# Shaping a nanobody against a GntR family regulator

A largely helical protein surface that mixes acidic, basic and hydrophobic side chains poses an awkward chemical problem. A binder has to cover the nonpolar patches while repaying each polar group for the water it displaces. The site studied here was such a surface, on a GntR family transcriptional regulator from Alteromonadales.

Target sequence (possibly a single domain of the protein): MSDAENLLLEKRLRVFLDKDHALRDIIGYLCQNYNVGDKIPSERDLDIEVGYSRTKVREALIRLDCFGYIDISHGKANRLLKSFKAVLE

Starting binder, a nanobody (VHH) of 126 residues: QVQLQESGGGLVAAGGSLRLSCAASGNTLSISGMGWYRQAPGKERELVASINFAGRTDYADSVKGRFTISRDNAKNTVYLAMASLKPEDTAVYYCAAATKWGPASYIPREEDYAYWGQGTQVTVSS

Predicted complex (target, then binder):
Amino acid sequence: MSDAENLLLEKRLRVFLDKDHALRDIIGYLCQNYNVGDKIPSERDLDIEVGYSRTKVREALIRLDCFGYIDISHGKANRLLKSFKAVLE
Amino acid sequence: QVQLQESGGGLVAAGGSLRLSCAASGNTLSISGMGWYRQAPGKERELVASINFAGRTDYADSVKGRFTISRDNAKNTVYLAMASLKPEDTAVYYCAAATKWGPASYIPREEDYAYWGQGTQVTVSS
Repeated sequence: MSDAENLLLEKRLRVFLDKDHALRDIIGYLCQNYNVGDKIPSERDLDIEVGYSRTKVREALIRLDCFGYIDISHGKANRLLKSFKAVLE
Repeated sequence: QVQLQESGGGLVAAGGSLRLSCAASGNTLSISGMGWYRQAPGKERELVASINFAGRTDYADSVKGRFTISRDNAKNTVYLAMASLKPEDTAVYYCAAATKWGPASYIPREEDYAYWGQGTQVTVSS
């Protein structure tokens, strides 16, 4: 994916952060607590850690997967693929 | 680079009510929690109320039942509703913002607050 395409996706994700507080908080939590390449908590564990319903956590993770920030793997732990620092700045 | 601006302070008779507001601007996406602290002349700054990103709250014992912290995430604003005010509530009230994302059970402590407002005076007359 080109640098221009990545910047466009980043800007589109920022727009959602104004409208989806759960997504914003999950991103903030992941950014501070995990590095690129790390395994991140399961949906079940993450809803406990961030205090949102499983439905809200799942919706957020699906969106982050679509934007390329995490990898949702069948039968494996989810992984952080890209840093959120530029999004939160 | 988060800027915080308090408003709503003033002079009020004992038993009265006030609502303080704190608007955040700048890089507000980094804010994980907000709080209110107060400092009376000659005293140390003390917690009044704190609210984290998950909506969990903490209050000083002296204000429990009388004060309520709330937030409006759409406006990046936190409020302090103060009721049944007493002369000992007289102080400069400071808004503060934290950038630490701990677990939802973790409520920011004073050392976690990276950004502070300039304060708004609340004076409660007897």

Residues are numbered sequentially along each chain, without an antibody numbering scheme, and CDR1, CDR2 and CDR3 are the nanobody's recognition loops. Every structure and every effect on binding was computed, and none was measured. A script chose the substitutions, all in the binder, and each variant was built on and compared with the best design so far, called the template. The first template was the starting nanobody, which could not be placed on the target with confidence.

1. With Asn27Asp+Phe53Leu, predicted affinity fell. The pair put a negative charge in CDR1 and replaced an aromatic ring in CDR2 with a smaller, branched side chain. Neither design had a reliable binding mode, so contacts could not explain the loss, and the two effects could not be separated.

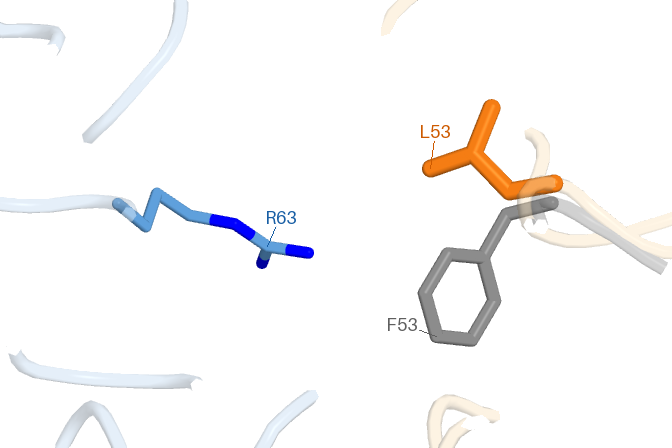
Phe53Leu is shown near target Arg63, with the old binder laid onto the new pose, the old side chain gray, the new one orange and the target's residues blue. Dashes in these pictures mark polar contacts in a single prediction; the text counts only contacts that most of the models share.

2. Leu29Arg left predicted affinity about the same. A hydrophobic CDR1 side chain became long and positively charged, but the nanobody's placement was uncertain before and after, leaving no dependable partner to assign to either residue. The starting design remained the template.

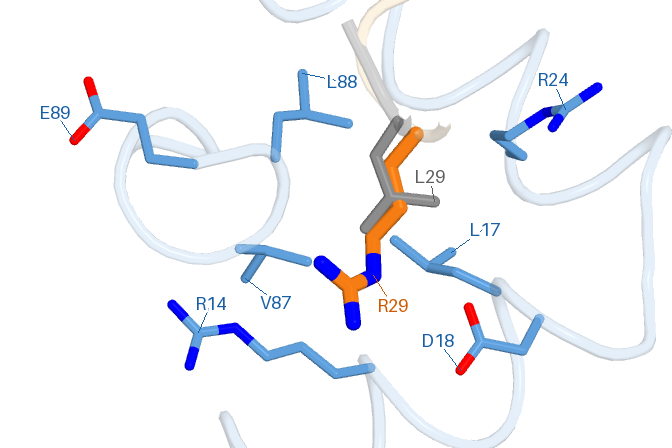
Leu29Arg is shown with target residues including Arg14, Leu17, Asp18 and Leu88.

3. Asn27Glu+Ile31Gln was inferior by the score. CDR1 gained an acid and exchanged a branched hydrocarbon for a flexible amide, becoming more polar overall. With no trustworthy model of the complex, the cause of the decline stayed open.

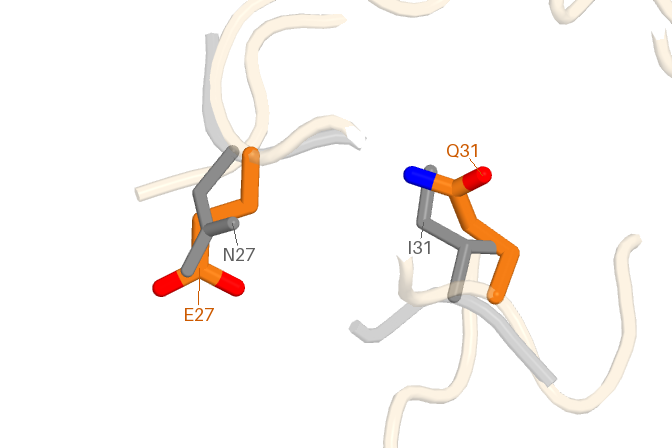
Asn27Glu+Ile31Gln is shown with the old binder laid onto the new pose and no target residue close enough to draw.

4. Thr99Ile+Ala104Gly lowered predicted affinity. Both changes lay in CDR3, where the first removed a hydroxyl and added nonpolar bulk, and the second allowed the backbone more freedom. The binding geometry remained unresolved and offered no explanation.

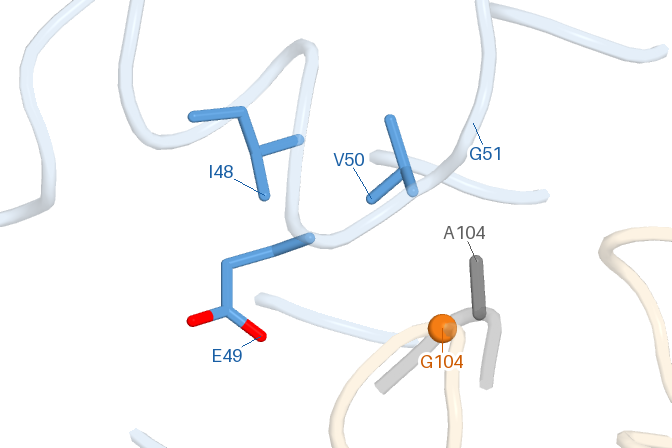
Ala104Gly is shown beside target Ile48, Glu49, Val50 and Gly51.

5. Ser105Asn proved inferior by the score. This CDR3 substitution traded a small hydroxyl for a larger amide. Again the nanobody had no settled position on the target, so the loss could not be tied to an interaction.

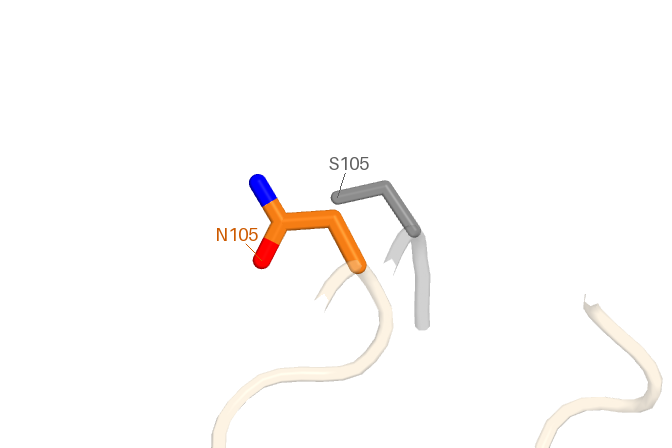
Ser105Asn is shown with no target residue near enough to draw.

6. With Asn27Ala+Phe53Tyr, predicted affinity rose. A credible binding mode emerged, in which Tyr53 in CDR2 rested against target Asp25 and Ala27 in CDR1 grazed target Leu88. Tyrosine keeps phenylalanine's ring and adds a hydroxyl, which may have suited an acidic neighbor, while alanine's methyl was compatible with a leucine. Neither substitution was tested alone, so the credit belonged to the pair. This variant became the template.

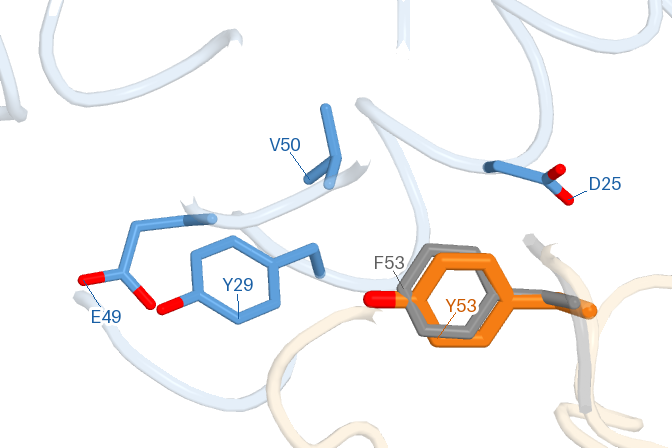
Phe53Tyr is shown with target Asp25, Tyr29, Glu49 and Val50.

7. Gly102Val made predicted affinity fall sharply. In the template this CDR3 glycine lightly brushed target Tyr29 and Gln32, whereas the variant could no longer be placed reliably. Glycine fits tight spaces and adopts backbone angles that valine resists, so crowding or a distorted loop was a plausible cause.

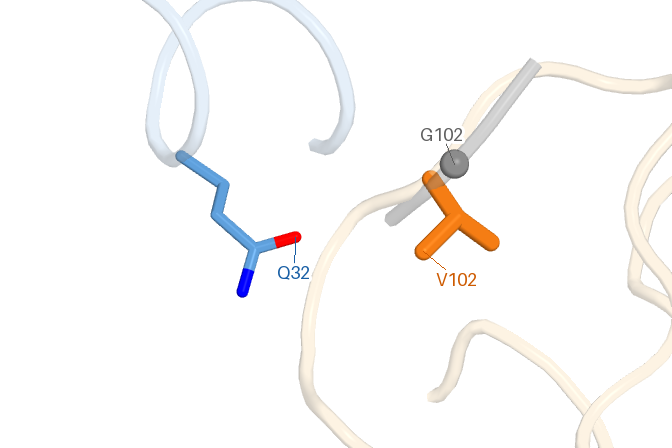
Gly102Val is shown near target Gln32, with the variant laid onto the earlier design's pose.

8. Leu29Gln was inferior to the template by the score. The CDR1 leucine had nestled against target Leu17, Arg24 and Leu88, and with glutamine the binding mode became uncertain. A neutral amide probably gave up hydrophobic contact with the two leucines without gaining a strong polar interaction in return.

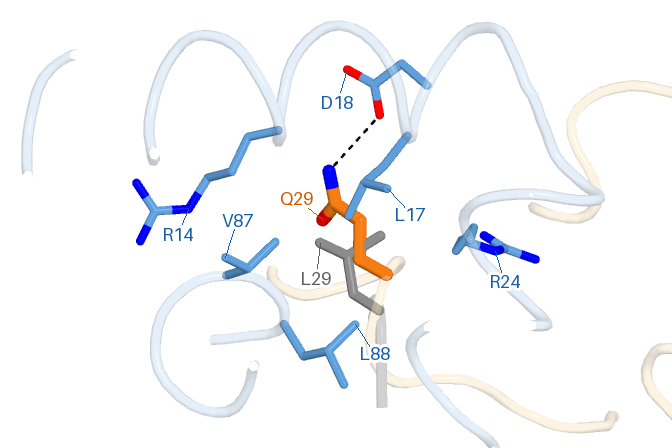
Leu29Gln is shown among target residues including Leu17, Arg24 and Leu88.

9. For Ile31Gln+Pro103Arg, predicted affinity fell steeply. The backbone of Ile31 in CDR1 had hydrogen-bonded to target Arg24, and Pro103 in CDR3 had lain against target Glu49. An arginine might seem a natural partner for that glutamate, but the variant yielded no dependable complex. Losing proline's rigidity, isoleucine's hydrophobic bulk or both could have been responsible.

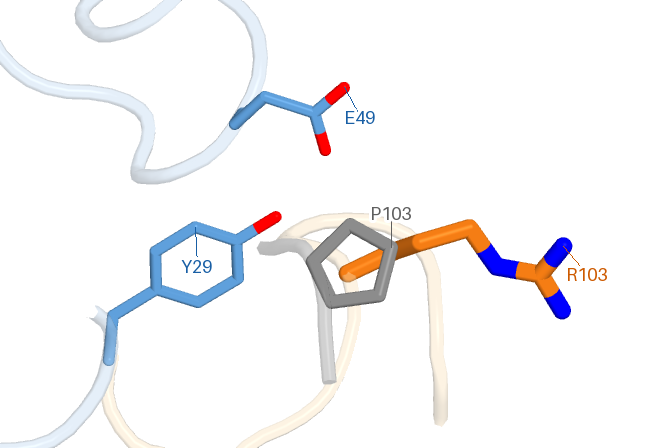
Pro103Arg is shown near target Tyr29 and Glu49, with the variant laid onto the earlier design's pose.

10. Tyr53Ser was far inferior by the score. Serine kept a hydroxyl in CDR2 but lacked the ring of the tyrosine that had met target Asp25, and the nanobody's placement became doubtful. This single substitution suggested that the position needed the reach and surface of a large side chain, which a hydroxyl close to the backbone could not supply.

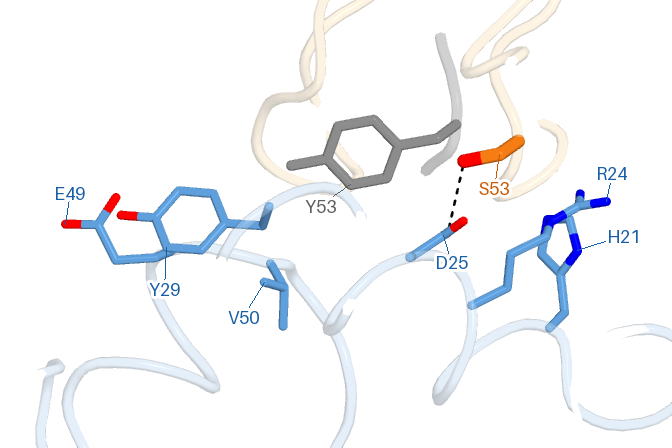
Tyr53Ser is shown with target residues including Asp25, Tyr29 and Val50.

11. Leu29Arg raised predicted affinity. Like leucine, the CDR1 arginine lay against target Leu17 and Leu88. It exchanged packing with target Arg24 for packing with Arg14, formed a salt bridge with target Asp18 and hydrogen-bonded to the backbone of target Glu89. Its hydrocarbon stem apparently preserved nonpolar contact while its charged tip gained enough to outweigh the like charge of Arg14. The same substitution had been neutral in variant 2, perhaps because it needed an established binding mode to help. Arg29 was carried forward in the new template.

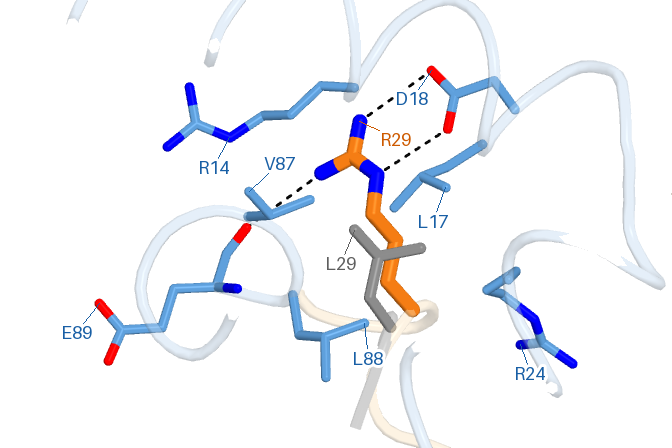
Leu29Arg is shown with target residues including Arg14, Leu17, Asp18, Leu88 and Glu89.

12. With Ser105Asn, predicted affinity held about level. Neither side chain made a persistent contact with the target from this CDR3 position, which fitted the neutral result but did not explain the loss in variant 5. The template kept its serine.

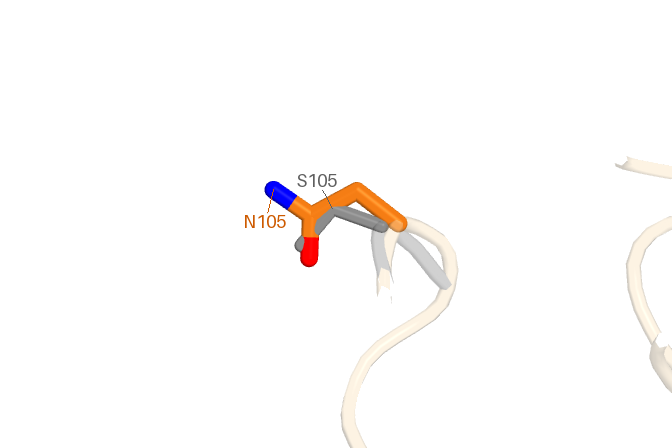
Ser105Asn is shown without target residues, none being within drawing range.

13. Ile31Leu+Pro103Gly was markedly inferior by the score. In the template, Ile31 made its backbone hydrogen bond to target Arg24, and Pro103 only skimmed target Tyr29 and Glu49. The variant had no reliable placement. Leucine branches differently from isoleucine, and glycine is much more flexible than proline, so the shape of CDR1, CDR3 or both may have suffered.

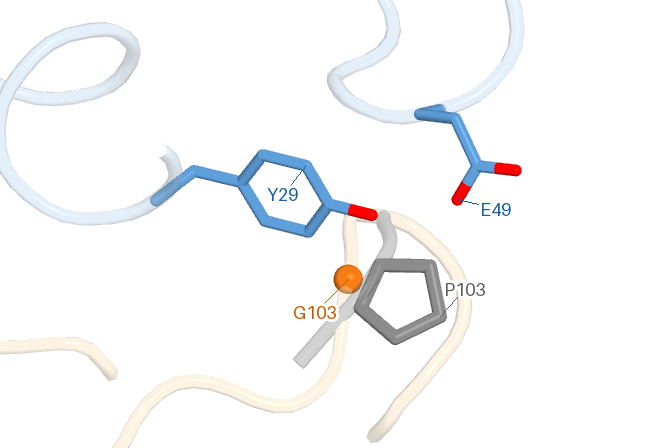
Pro103Gly is shown near target Tyr29 and Glu49, with the variant laid onto the earlier design's pose.

14. Ser30Leu+Lys100Asn left predicted affinity essentially unchanged. In CDR1, leucine packed against target Leu88, which serine had only grazed. In CDR3, asparagine kept lysine's faint contact with target Gln32, but neighboring binder Thr99 lost its backbone hydrogen bond to that glutamine. A gain in one loop may have offset a loss in the other, and neither substitution was kept.

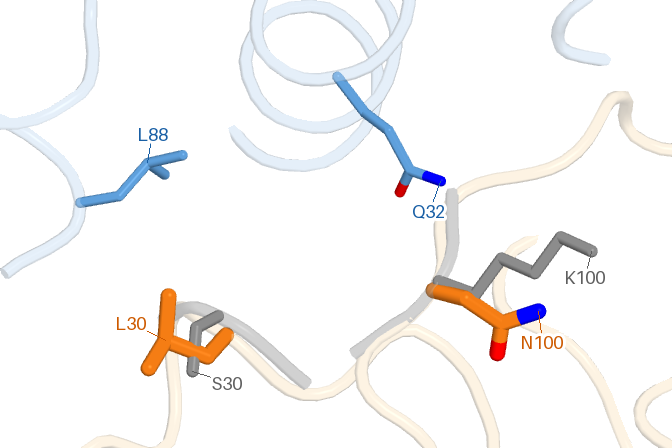
Ser30Leu+Lys100Asn is shown with target Gln32 and Leu88.

15. Trp101Tyr+Ala104Pro brought a large fall in predicted affinity. In CDR3, Trp101 had spread across target Asp25, Gly28, Tyr29 and Gln32, with its backbone hydrogen-bonded to Gln32 and Asn33. Binder Ala104 had leaned on target Val50 and shared a backbone-to-backbone hydrogen bond with target Glu49. Tyrosine covers less area than tryptophan, and proline has no backbone NH to donate. Either change could have explained why the variant lacked a convincing binding mode.

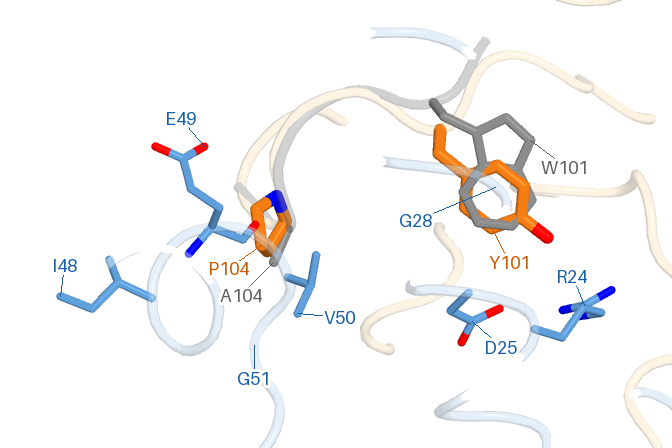
Trp101Tyr+Ala104Pro is laid onto the earlier design's pose, with target residues including Asp25, Gly28, Glu49 and Val50.

16. Arg29Glu+Pro103Met was far inferior by the score. The charge reversal in CDR1 put an acid where arginine had paired with target Asp18 and bonded to the backbone of target Glu89, roles that glutamate could not fill. Methionine meanwhile removed the CDR3 proline ring beside target Tyr29 and Glu49. The modelled complex became unreliable, and the loss could not be pinned on the charge reversal alone.

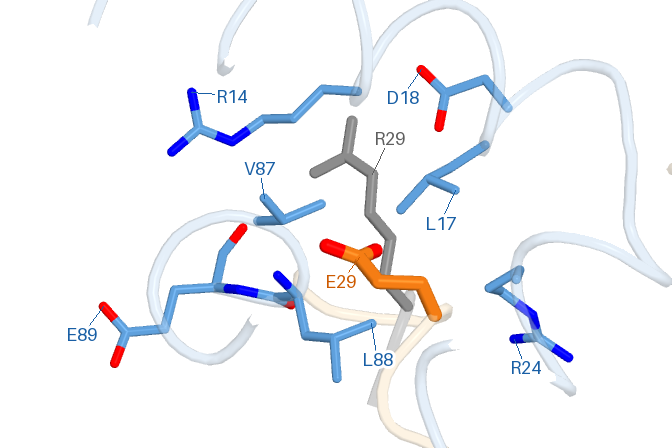
Arg29Glu is laid onto the earlier design's pose, with target residues including Arg14, Asp18 and Glu89.

17. With Ser30Thr+Pro108Leu, predicted affinity rose sharply. In CDR1, threonine kept serine's glancing contact with target Leu88 and added another with target Arg24. In CDR3, neither proline nor leucine at position 108 touched the target consistently. These contacts did not account for so large a gain. Threonine's branching or the release of proline's backbone constraint might have favored a better loop shape, but neither was isolated. Both substitutions entered the template.

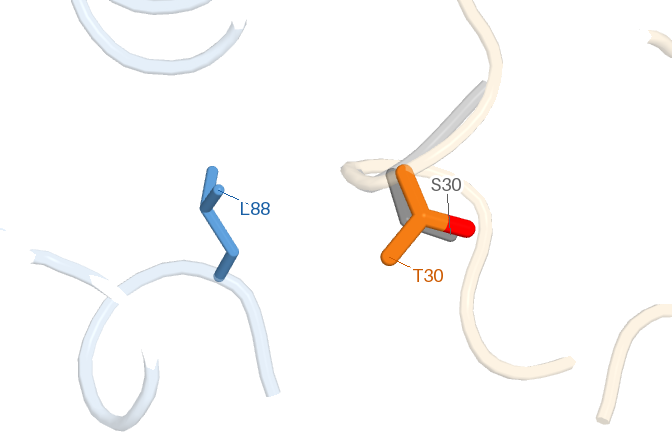
Ser30Thr is shown beside target Leu88.

18. Ile31Gln on its own made predicted affinity fall steeply. The backbone hydrogen bond from this CDR1 position to target Arg24 survived, so the contacts left the loss unexplained. Isoleucine may have supported the loop through packing within the nanobody, an inference consistent with the poorer results of every variant that replaced it.

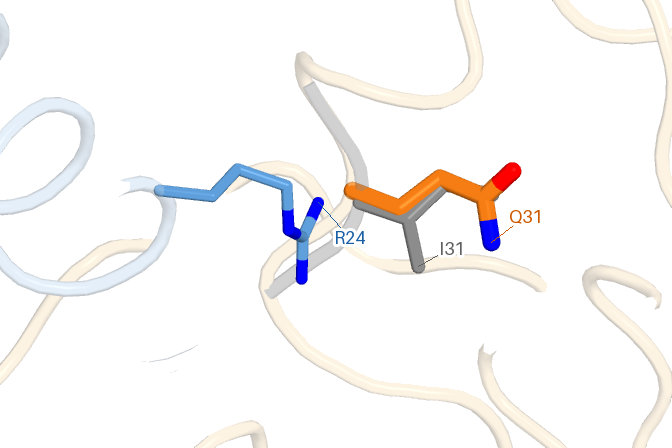
Ile31Gln is shown beside target Arg24.

19. Lys100Gln+Pro103Arg was greatly inferior by the score. Both CDR3 residues had made only light contacts, Lys100 with target Gln32 and Pro103 with target Tyr29 and Glu49, yet the variant could not be positioned with confidence. Position 100 had accepted an amide in variant 14, while every replacement of Pro103 accompanied a large loss. This pointed toward a structural role for the proline, although it was never changed alone.

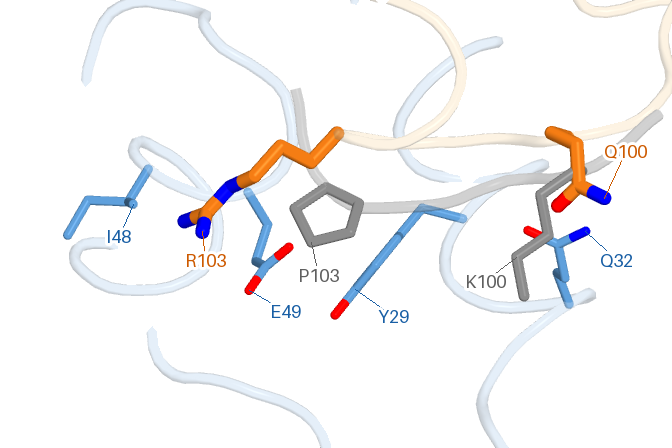
Lys100Gln+Pro103Arg is shown with target Tyr29, Gln32, Ile48 and Glu49.

The best design overall was variant 17, which carried Asn27Ala+Leu29Arg+Ser30Thr+Phe53Tyr+Pro108Leu. It was far superior to the starting nanobody by the score, and its interface was predicted with confidence.

Final sequence: QVQLQESGGGLVAAGGSLRLSCAASGATRTISGMGWYRQAPGKERELVASINYAGRTDYADSVKGRFTISRDNAKNTVYLAMASLKPEDTAVYYCAAATKWGPASYILREEDYAYWGQGTQVTVSS

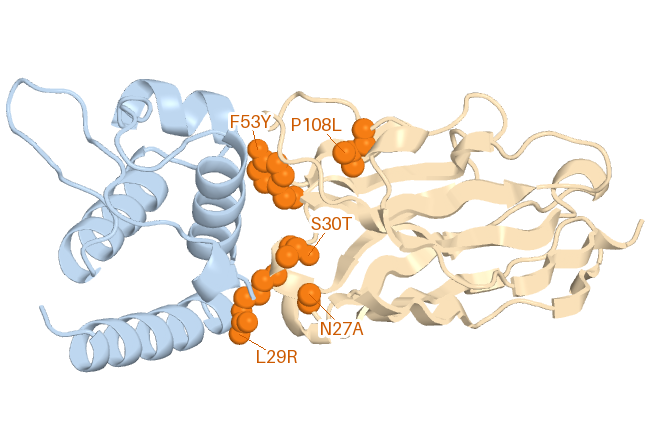
The whole final complex is shown with the target pale blue, the binder pale orange and the side chains that differ from the start as orange spheres.

In the final model, all three loops carried the interface. In CDR1, the backbones of Thr28, Arg29 and Ile31 hydrogen-bonded to target Arg24. Binder Arg29 also packed against target Arg14 and Leu88, paired with Asp18 and bonded to the backbone of Glu89. Tyr53 in CDR2 lay against target Asp25 and Val50, while framework Asn73 met target His21. In CDR3, Trp101 covered target Asp25, Gly28, Tyr29 and Gln32, and Ala104 rested on target Val50. Further backbone hydrogen bonds joined binder Thr99 to target Gln32, binder Trp101 to target Gln32 and Asn33, and binder Ala104 to target Glu49.

For a binder to this site, the predictions favored a long, positively charged side chain at position 29, able to combine nonpolar packing with a salt bridge, and a large aromatic at 53, where tyrosine arrived together with Ala27. They favored Thr30 and Leu108 as a pair, and keeping the hydrophobic Ile31 and the compact Gly102. They also supported keeping the broad ring of Trp101, the rigid Pro103 and the small Ala104, though that evidence came from paired substitutions. The clearest things to avoid were a neutral amide at 29 or 31, a short side chain at 53 and branched bulk at 102. Because so much of the modelled interface ran through the backbone, the predictions also argued for caution with residues likely to shape a loop, even where their side chains scarcely reached the target.